Side-chain changes in a minibinder against a Methanosphaera DUF3194 protein

The binder covered a surface of the Methanosphaera DUF3194 domain-containing protein where a helix runs beside a strand. The helix presents acidic side chains around a patch of isoleucine and tyrosine, the strand offers backbone groups and side-chain amides, and a lysine sits in the stretch linking them. All structures, gains, losses and ties described here were computed rather than measured.

Target sequence: MKALTEEEIDQIIDLAYNTAEETILKNMNKKDFEDINIQINLDSLENGFDIDIDISLDSDMPLDDDLSEKAVENSLKAIDEYIEKRNASTDD

Starting binder, 93 residues: RPPRPLPIPPETRRRILEEAAAEGEIPINDMFRIAAGLFDDLDERRELNRAWNIEAYHFAREQPGGIPAGQLILTREVSLEFLNRLLDAADRQ

The predicted pose of the binder on its target:
């Protein structure tokens, strides 16, 4: 895998954020939350990258126990699909 | 560069900087929670969060050793530099 460009890194961070937010808001409204915090910690490497996704939710409404985990899973899946399409385009 | 958050009012900027100064050394993710907590509007917090993730990555890589953003500890002066970059990006629409 070729090293990520700065533009590709920005796209991955934004993709991870948007996907996690969409998962969280699928069955709830934004106003149901006191806080939605989605922190994307990406470390770019010569042969790839590391990414850590940390989600904190604060709501007066009951939350599913696994909502944040599901959001992380969906973001990681979306990133994998982005990388698969990128690799297919570059003949890596 | 990706889209940026809404402009931060001068009084809110001052409060963020005062909170950072009071903490001394603070992890960057904890600084975000302080800054976001000063906004009442969740749309503003969301846009700040989106811009924060990207700017924190770039800022952390500019530090000696290329520290991952999640491990970056902000001193008072580094906090001012980071926050000013984030706010300046917001003004460039």
């Amino acid at each position: 895998m070729k090293a990520l460009t700065e533009e590709e890194i920005d796209q991955i961070i934004d993709l991870a954020y948007n996907t996690a937010e969409e998962t969280i808001l699928k069955n709830m409204n934004k106003k149901d939350f006191e806080d939605i915090n989605i922190q994307i910690n990406l470390d770019s490497l010569e042969n790839g990258f590391d990414i850590d996704i940390d989600i904190s939710l604060d709501s007066d409404m009951p939350l599913d126990d696994d909502l944040s985990e599901k959001a992380v899973e969906n973001s990681l899946k979306a990133i994998d699909e982005y990388i698969e399409k990128r690799n297919a385009s570059t003949d890596d | 560069r990706p889209p940026r958050p809404l402009p931060i009012p001068p009084e809110t900027r001052r409060r963020i900087l005062e909170e950072a100064a009071a903490e001394g050394e603070i992890p960057i993710n904890d600084m975000f929670r302080i800054a976001a907590g000063l906004f009442d509007d969740l749309d503003e917090r969301r846009e700040l969060n989106r811009a924060w993730n990207i700017e924190a990555y770039h800022f952390a890589r500019e530090q000696p050793g290329g520290i991952p953003a999640g491990q970056l500890i902000l001193t008072r002066e580094v906090s001012l530099e980071f926050l000013n970059r984030l706010l300046d990006a917001a003004d460039r629409q």

In the starting model, binder helix 3 lay against both the target helix, around I13 and Y17, and the strand, around I38 and I40. Binder helix 2 met the strand at target N37 and Q39. Each step changed the incumbent, the best design up to that point, and was compared with it.

1. R33K changed a helix 2 arginine that only grazed target N37, Q39, D54 and S56. The variant scored about level with the incumbent and was not kept. Lysine brushed N37 alone, and exchanging one loosely engaged positive side chain for another probably mattered little.

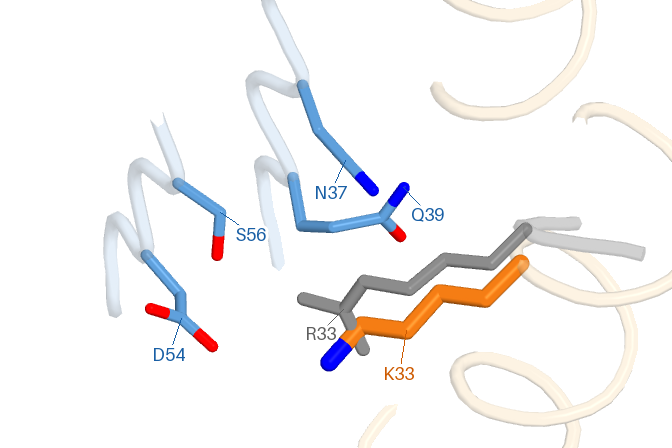
R33K beside target N37, Q39, D54 and S56, with the old side chain gray, the new one orange and target residues blue. The close-ups each come from a single predicted structure, whose polar contacts are dashed; the text follows the consensus of the predictions, so the two can differ.

2. F32N replaced a helix 2 phenylalanine resting on target N37, and A69G trimmed a loop residue just within reach of target N41. The calculation had no real preference, so the incumbent stayed. Both new residues touched the strand only lightly, while binder N49 gained contact with target N37. The aromatic ring seemed dispensable.

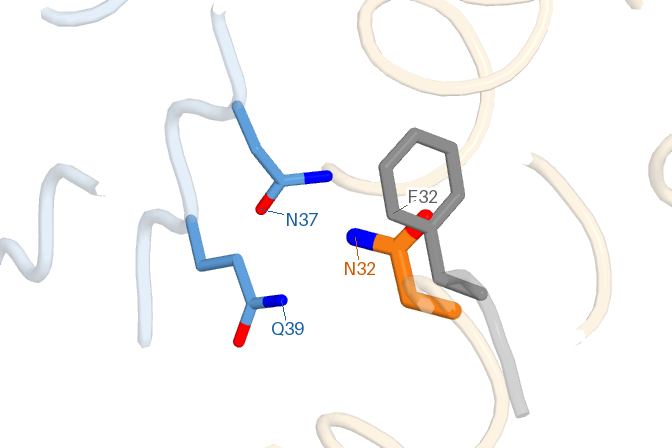
F32N with target N37 and Q39.

3. R1S changed the binder's N-terminal residue, which had no lasting target contact, and F32E replaced the ring lying against target N37. The modelled interaction got stronger, and both changes were carried forward. Serine remained unengaged, but E32 hydrogen-bonded to target N37 and Q39. Nearby, binder N49 gained a hydrogen bond to target Y17, and binder R50 traded a salt bridge with target D14 for a hydrogen bond to N18. A carboxylate suits amide donors, making F32E the likelier contributor, though it was not tested alone.

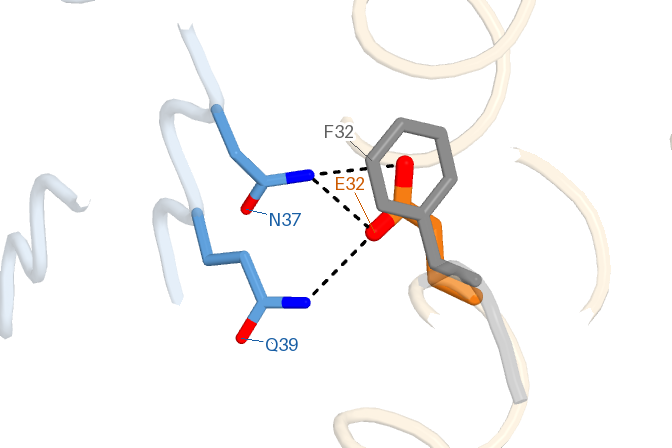
F32E beside target N37 and Q39.

4. E32R reversed the charge of the glutamate bonded to target N37 and Q39. This scored far below the incumbent. Arginine lay against target Q39 and reached the I38 backbone, while binder N29 lost its hydrogen bonds to target Q39 and N41. A long donor apparently could not stand in for the acceptor, and it unsettled a neighbor too.

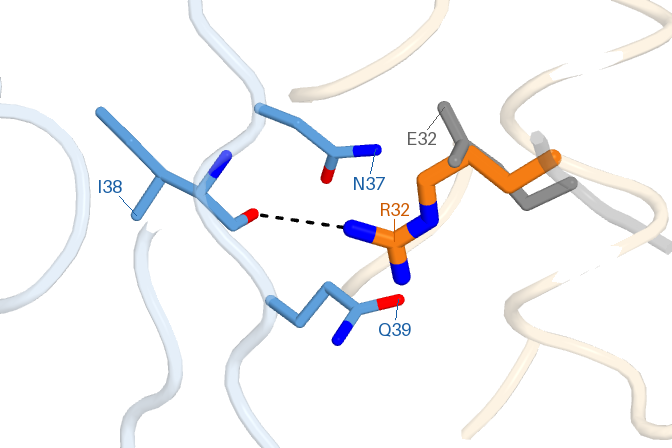
E32R against target N37, I38 and Q39.

5. R50L replaced a helix 3 arginine that leaned on target Y17, hydrogen-bonded to N18 and formed a salt bridge with E21. The calculation strongly disfavored it. The binder could not be placed reliably, so there were no new contacts to read. Leucine presumably lacked the reach and charge that this acidic helix calls for.

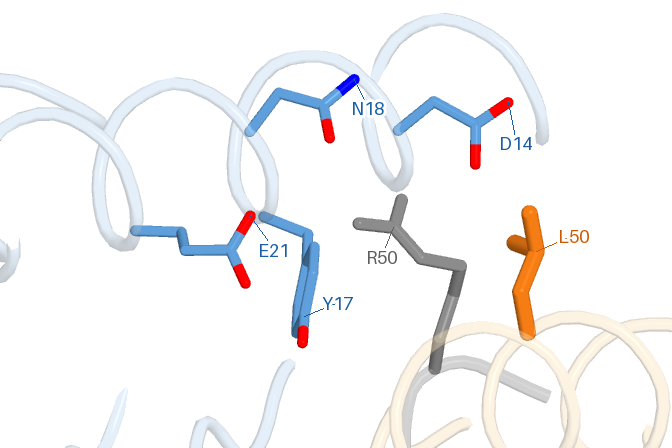
R50L with target D14, Y17, N18 and E21.

6. N49S shortened a helix 3 asparagine that sat against target N37 and I38 and hydrogen-bonded to Y17 and the I38 backbone. The modelled interaction weakened. Serine merely touched Y17, and was probably too short to link the target's helix and strand as the amide had.

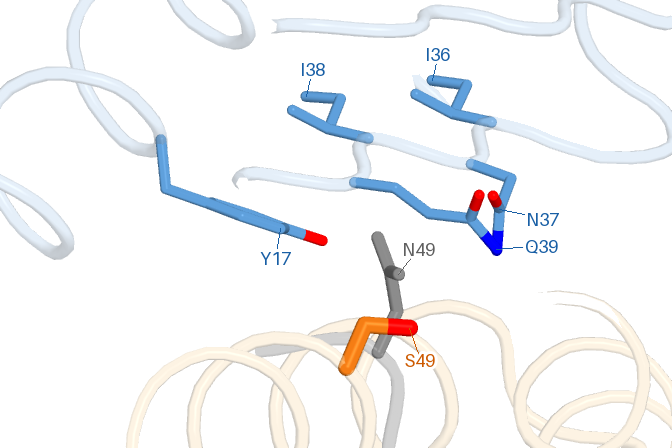
N49S near target Y17 and strand residues I36 to Q39.

7. H58F exchanged a helix 3 histidine that hydrogen-bonded to target D10. The variant scored below the incumbent. Phenylalanine settled against target E6 without that bond, suggesting that a ring needs a polar group to be useful among these carboxylates.

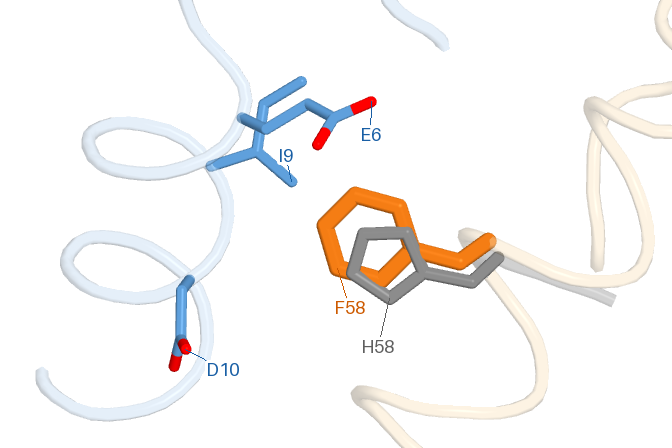
H58F beside target E6, I9 and D10.

8. N49D and Y57G came together in helix 3, altering the asparagine bonded to target Y17 and the I38 backbone, and the tyrosine covering target I9, I13 and L42. The pair fell far below the incumbent, and no trustworthy model of the complex emerged. An aspartate side chain cannot donate a hydrogen bond, while glycine gives up hydrophobic contact and tends to loosen helices. Either or both could have been responsible.

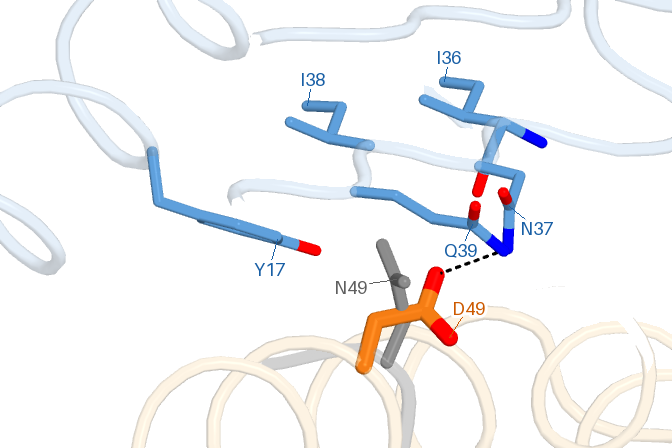
N49D with target Y17, N37 and I38.

9. W52Y put a smaller aromatic in place of a helix 3 tryptophan lying against target Q39. The calculation favored it, and it became the incumbent. Tyrosine lay against the same glutamine, so the contacts did not explain the gain.

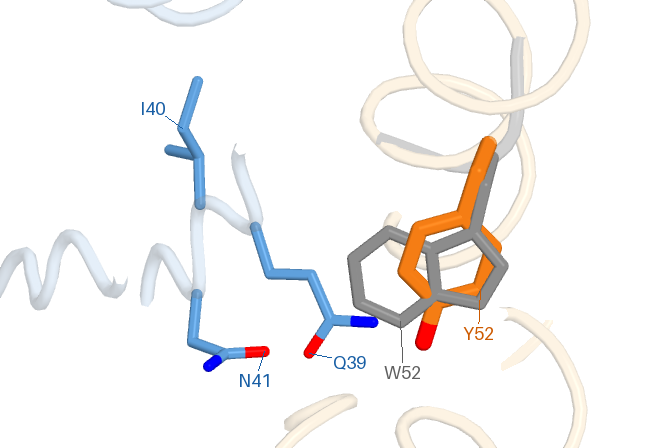
W52Y beside target Q39, I40 and N41.

10. N29R replaced a helix 2 asparagine that touched target Q39, bonded to it through the binder backbone, and hydrogen-bonded to target N41. The modelled interaction was essentially unchanged, and the incumbent stood. Arginine kept only the backbone bond, while binder R33 moved its salt bridge from target D54 to D35. The position may be tolerant because that backbone bond needs no particular side chain.

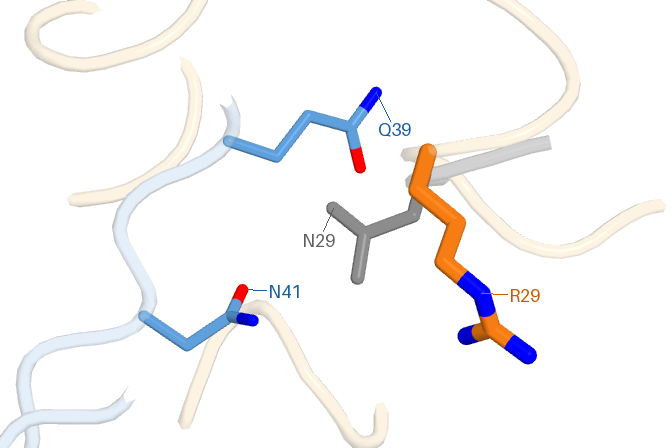
N29R with target Q39 and N41.

11. N53V changed a helix 3 asparagine that nestled against target Q39 and I40 and hydrogen-bonded to the backbone of I38 and I40. The modelled interaction got much weaker. Valine touched target I13 and I40, but the backbone bonds vanished and contacts shifted elsewhere. An amide can both donate to and accept from a strand edge, and nonpolar contact was apparently a poor substitute.

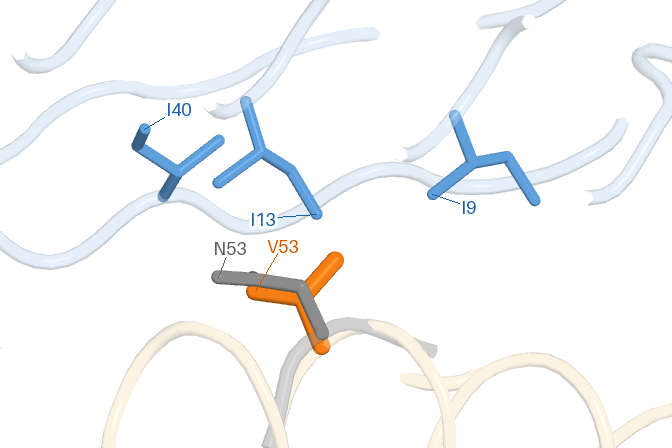
N53V near target I9, I13 and I40, with the old binder superimposed on the new pose.

12. E32D shortened the glutamate bonded to target N37 and Q39, and N49E replaced the asparagine linking target Y17 to the I38 backbone. Together they were heavily disfavored by the calculation. Binder D32 kept its partners, whereas E49 lost the hydrogen bonds and lay against Y17, close to the negative charge of target D35. That pointed toward N49E, although the paired changes left the attribution open.

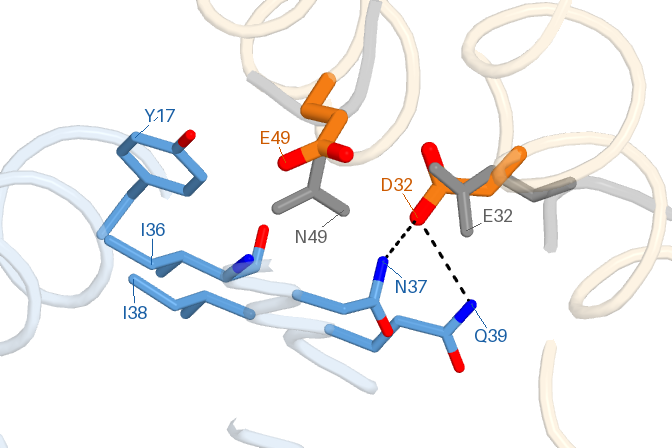
N49E and E32D with target Y17, N37, I38 and Q39.

13. N53F put a ring in place of the asparagine bonded to the backbone of target I38 and I40. It scored below the incumbent. Phenylalanine preserved contact with target Q39 and I40 but made no hydrogen bonds, and binder E32 and R33 lost theirs to Q39. As with valine, leaving the strand backbone unpaired was the likely cost.

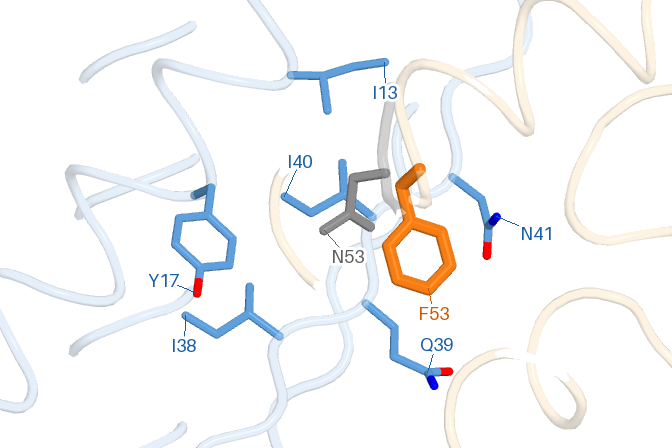
N53F among target I13, Y17, I38, Q39 and I40.

14. R46M replaced a helix 3 arginine that formed a salt bridge with target E21 but sat near the positive charge of K30, its backbone bonded to target Y17. This scored above the incumbent and took its place. Methionine retained the backbone bond and fitted against target E21, K30 and I36. Binder L42 also reached target F33, and binder R61 paired with target E6. Relief of repulsion and added packing plausibly outweighed the lost salt bridge.

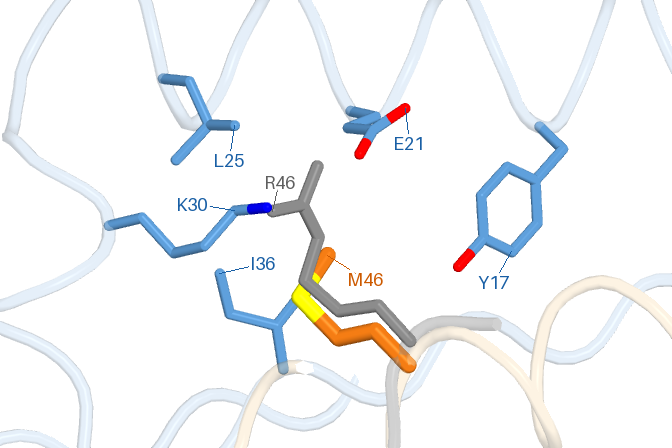
R46M among target Y17, E21, L25, K30 and I36.

15. A69Y and G70N enlarged adjacent loop residues that only skimmed target N41. The modelled interaction became weaker. Tyrosine rested on N41 and the new asparagine found no lasting partner, while binder N29 lost its hydrogen bond to N41. The ring may have competed for that residue, or the loop may have needed glycine's flexibility.

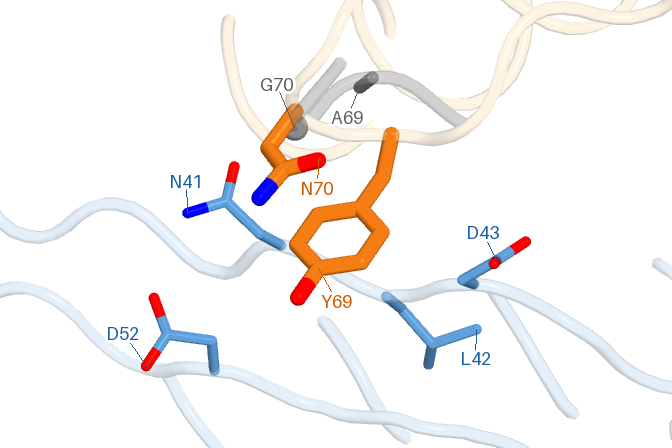
A69Y and G70N near target N41, L42, D43 and D52.

16. E32Q neutralized the glutamate bonded to target N37 and Q39, and P68L replaced a loop proline resting on target D43. The result scored far below the incumbent. Both positions kept their partners, and the lost salt bridge between binder R61 and target E6 hardly explained so large a drop. The glutamate's charge or the proline's rigidity may have mattered.

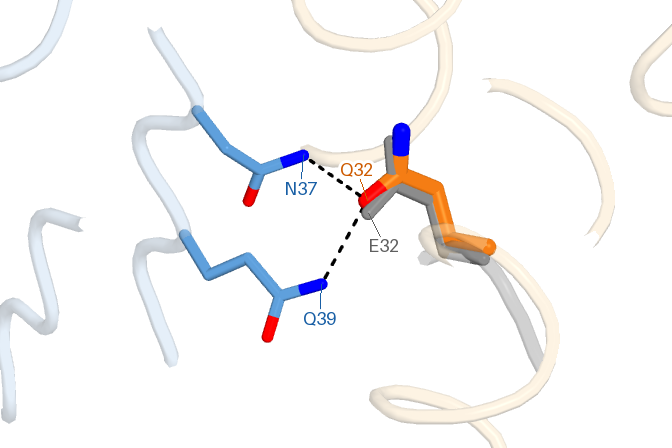
E32Q beside target N37 and Q39.

17. E32R again replaced the glutamate bonded to target N37 and Q39, now with D43E, which lengthened a helix 3 aspartate paired with target K30. The calculation disfavored the combination. Binder R32 touched Q39 and bonded to target N41, which binder N29 released, while binder E43 touched K30 without a salt bridge. The result agreed with step 4, but the share due to D43E could not be separated.

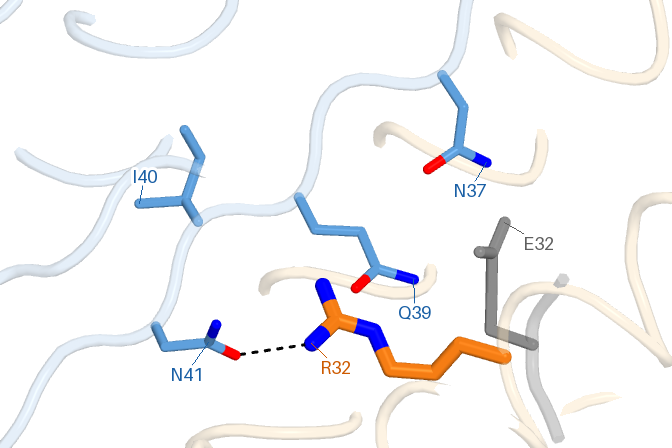
E32R with target N37, Q39, I40 and N41.

18. L42Y enlarged a helix 3 leucine tucked against target K30, F33 and D35. The variant came in below the incumbent. Tyrosine held on to K30 only, and binder M46 lost contact with that lysine. The ring was probably too bulky for the space leucine had filled.

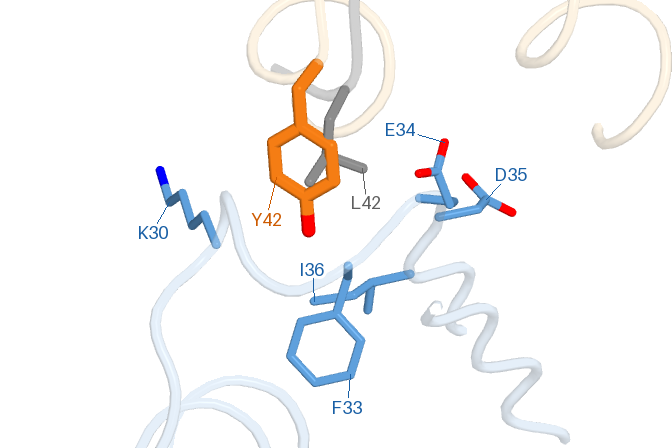
L42Y beside target K30, F33, E34, D35 and I36.

19. M46T shortened the methionine lying against target E21, K30 and I36, and D91E changed a helix 4 residue with no persistent target contact. The modelled interaction strengthened, and both were kept. Threonine retained the backbone bond to target Y17 and contact with K30, while E91 stayed unengaged. Binder S1 now hydrogen-bonded to target E21, and binder R61 switched from target E6 to target D43, though binder N49 lost its bond to Y17. The smaller side chain may have opened access to E21, but neither change was isolated.

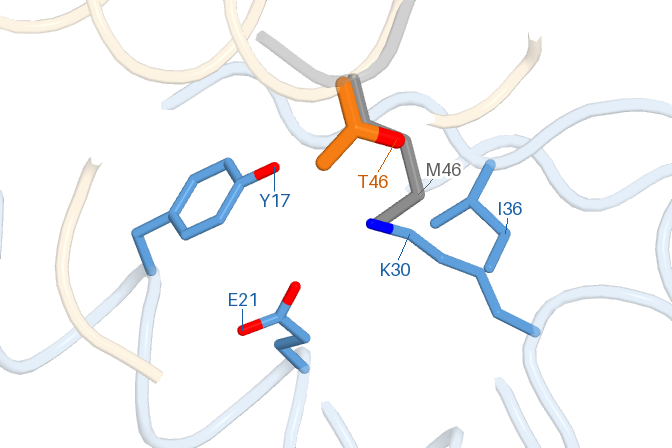
M46T among target Y17, E21, K30 and I36.

The best design of the series was the incumbent after step 19, which differed from the start by R1S, F32E, R46T, W52Y and D91E. It scored far above the starting design, and its interface was predicted with confidence.

Final binder sequence: SPPRPLPIPPETRRRILEEAAAEGEIPINDMERIAAGLFDDLDERTELNRAYNIEAYHFAREQPGGIPAGQLILTREVSLEFLNRLLDAAERQ

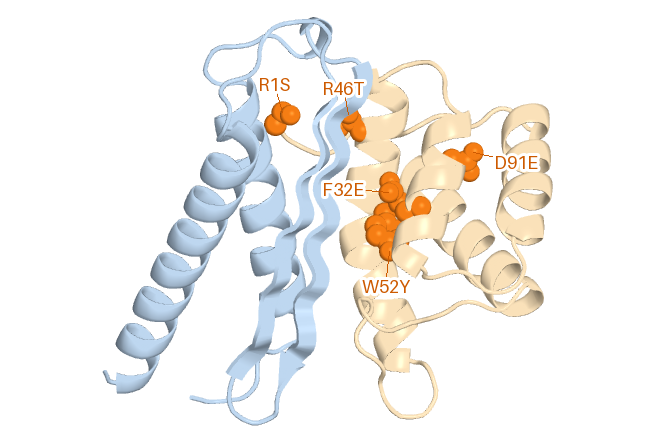
The final complex, with the target pale blue, the binder pale orange and side chains that differ from the start as orange spheres.

Against this target, the predictions favored a binder whose helix 3 paired with the strand backbone while also holding the neighboring helix. Asparagines at binder positions 49 and 53 supplied the bonds to the backbone of target I38 and I40. Along the target's acidic helix, arginine at binder position 50 met N18 and E21, and histidine at 58 met D10. Binder Y57 covered the hydrophobic patch of target I9, I13 and L42, although its contribution was never tested alone.

Facing target N37 and Q39, the preferred designs carried glutamate at binder position 32 and tyrosine at 52. Around target K30, they had leucine at binder position 42, aspartate at 43 and an uncharged methionine or threonine at 46. Binder positions 29 and 33 tolerated the changes tried. The calculations argued against arginine at 32 or 46, nonpolar replacements at 50, 53 or 58, serine at 49 and a bulky ring at 42. On the less direct evidence of paired changes, they also disfavored an acid at 49 and larger side chains in the loop from 68 to 70.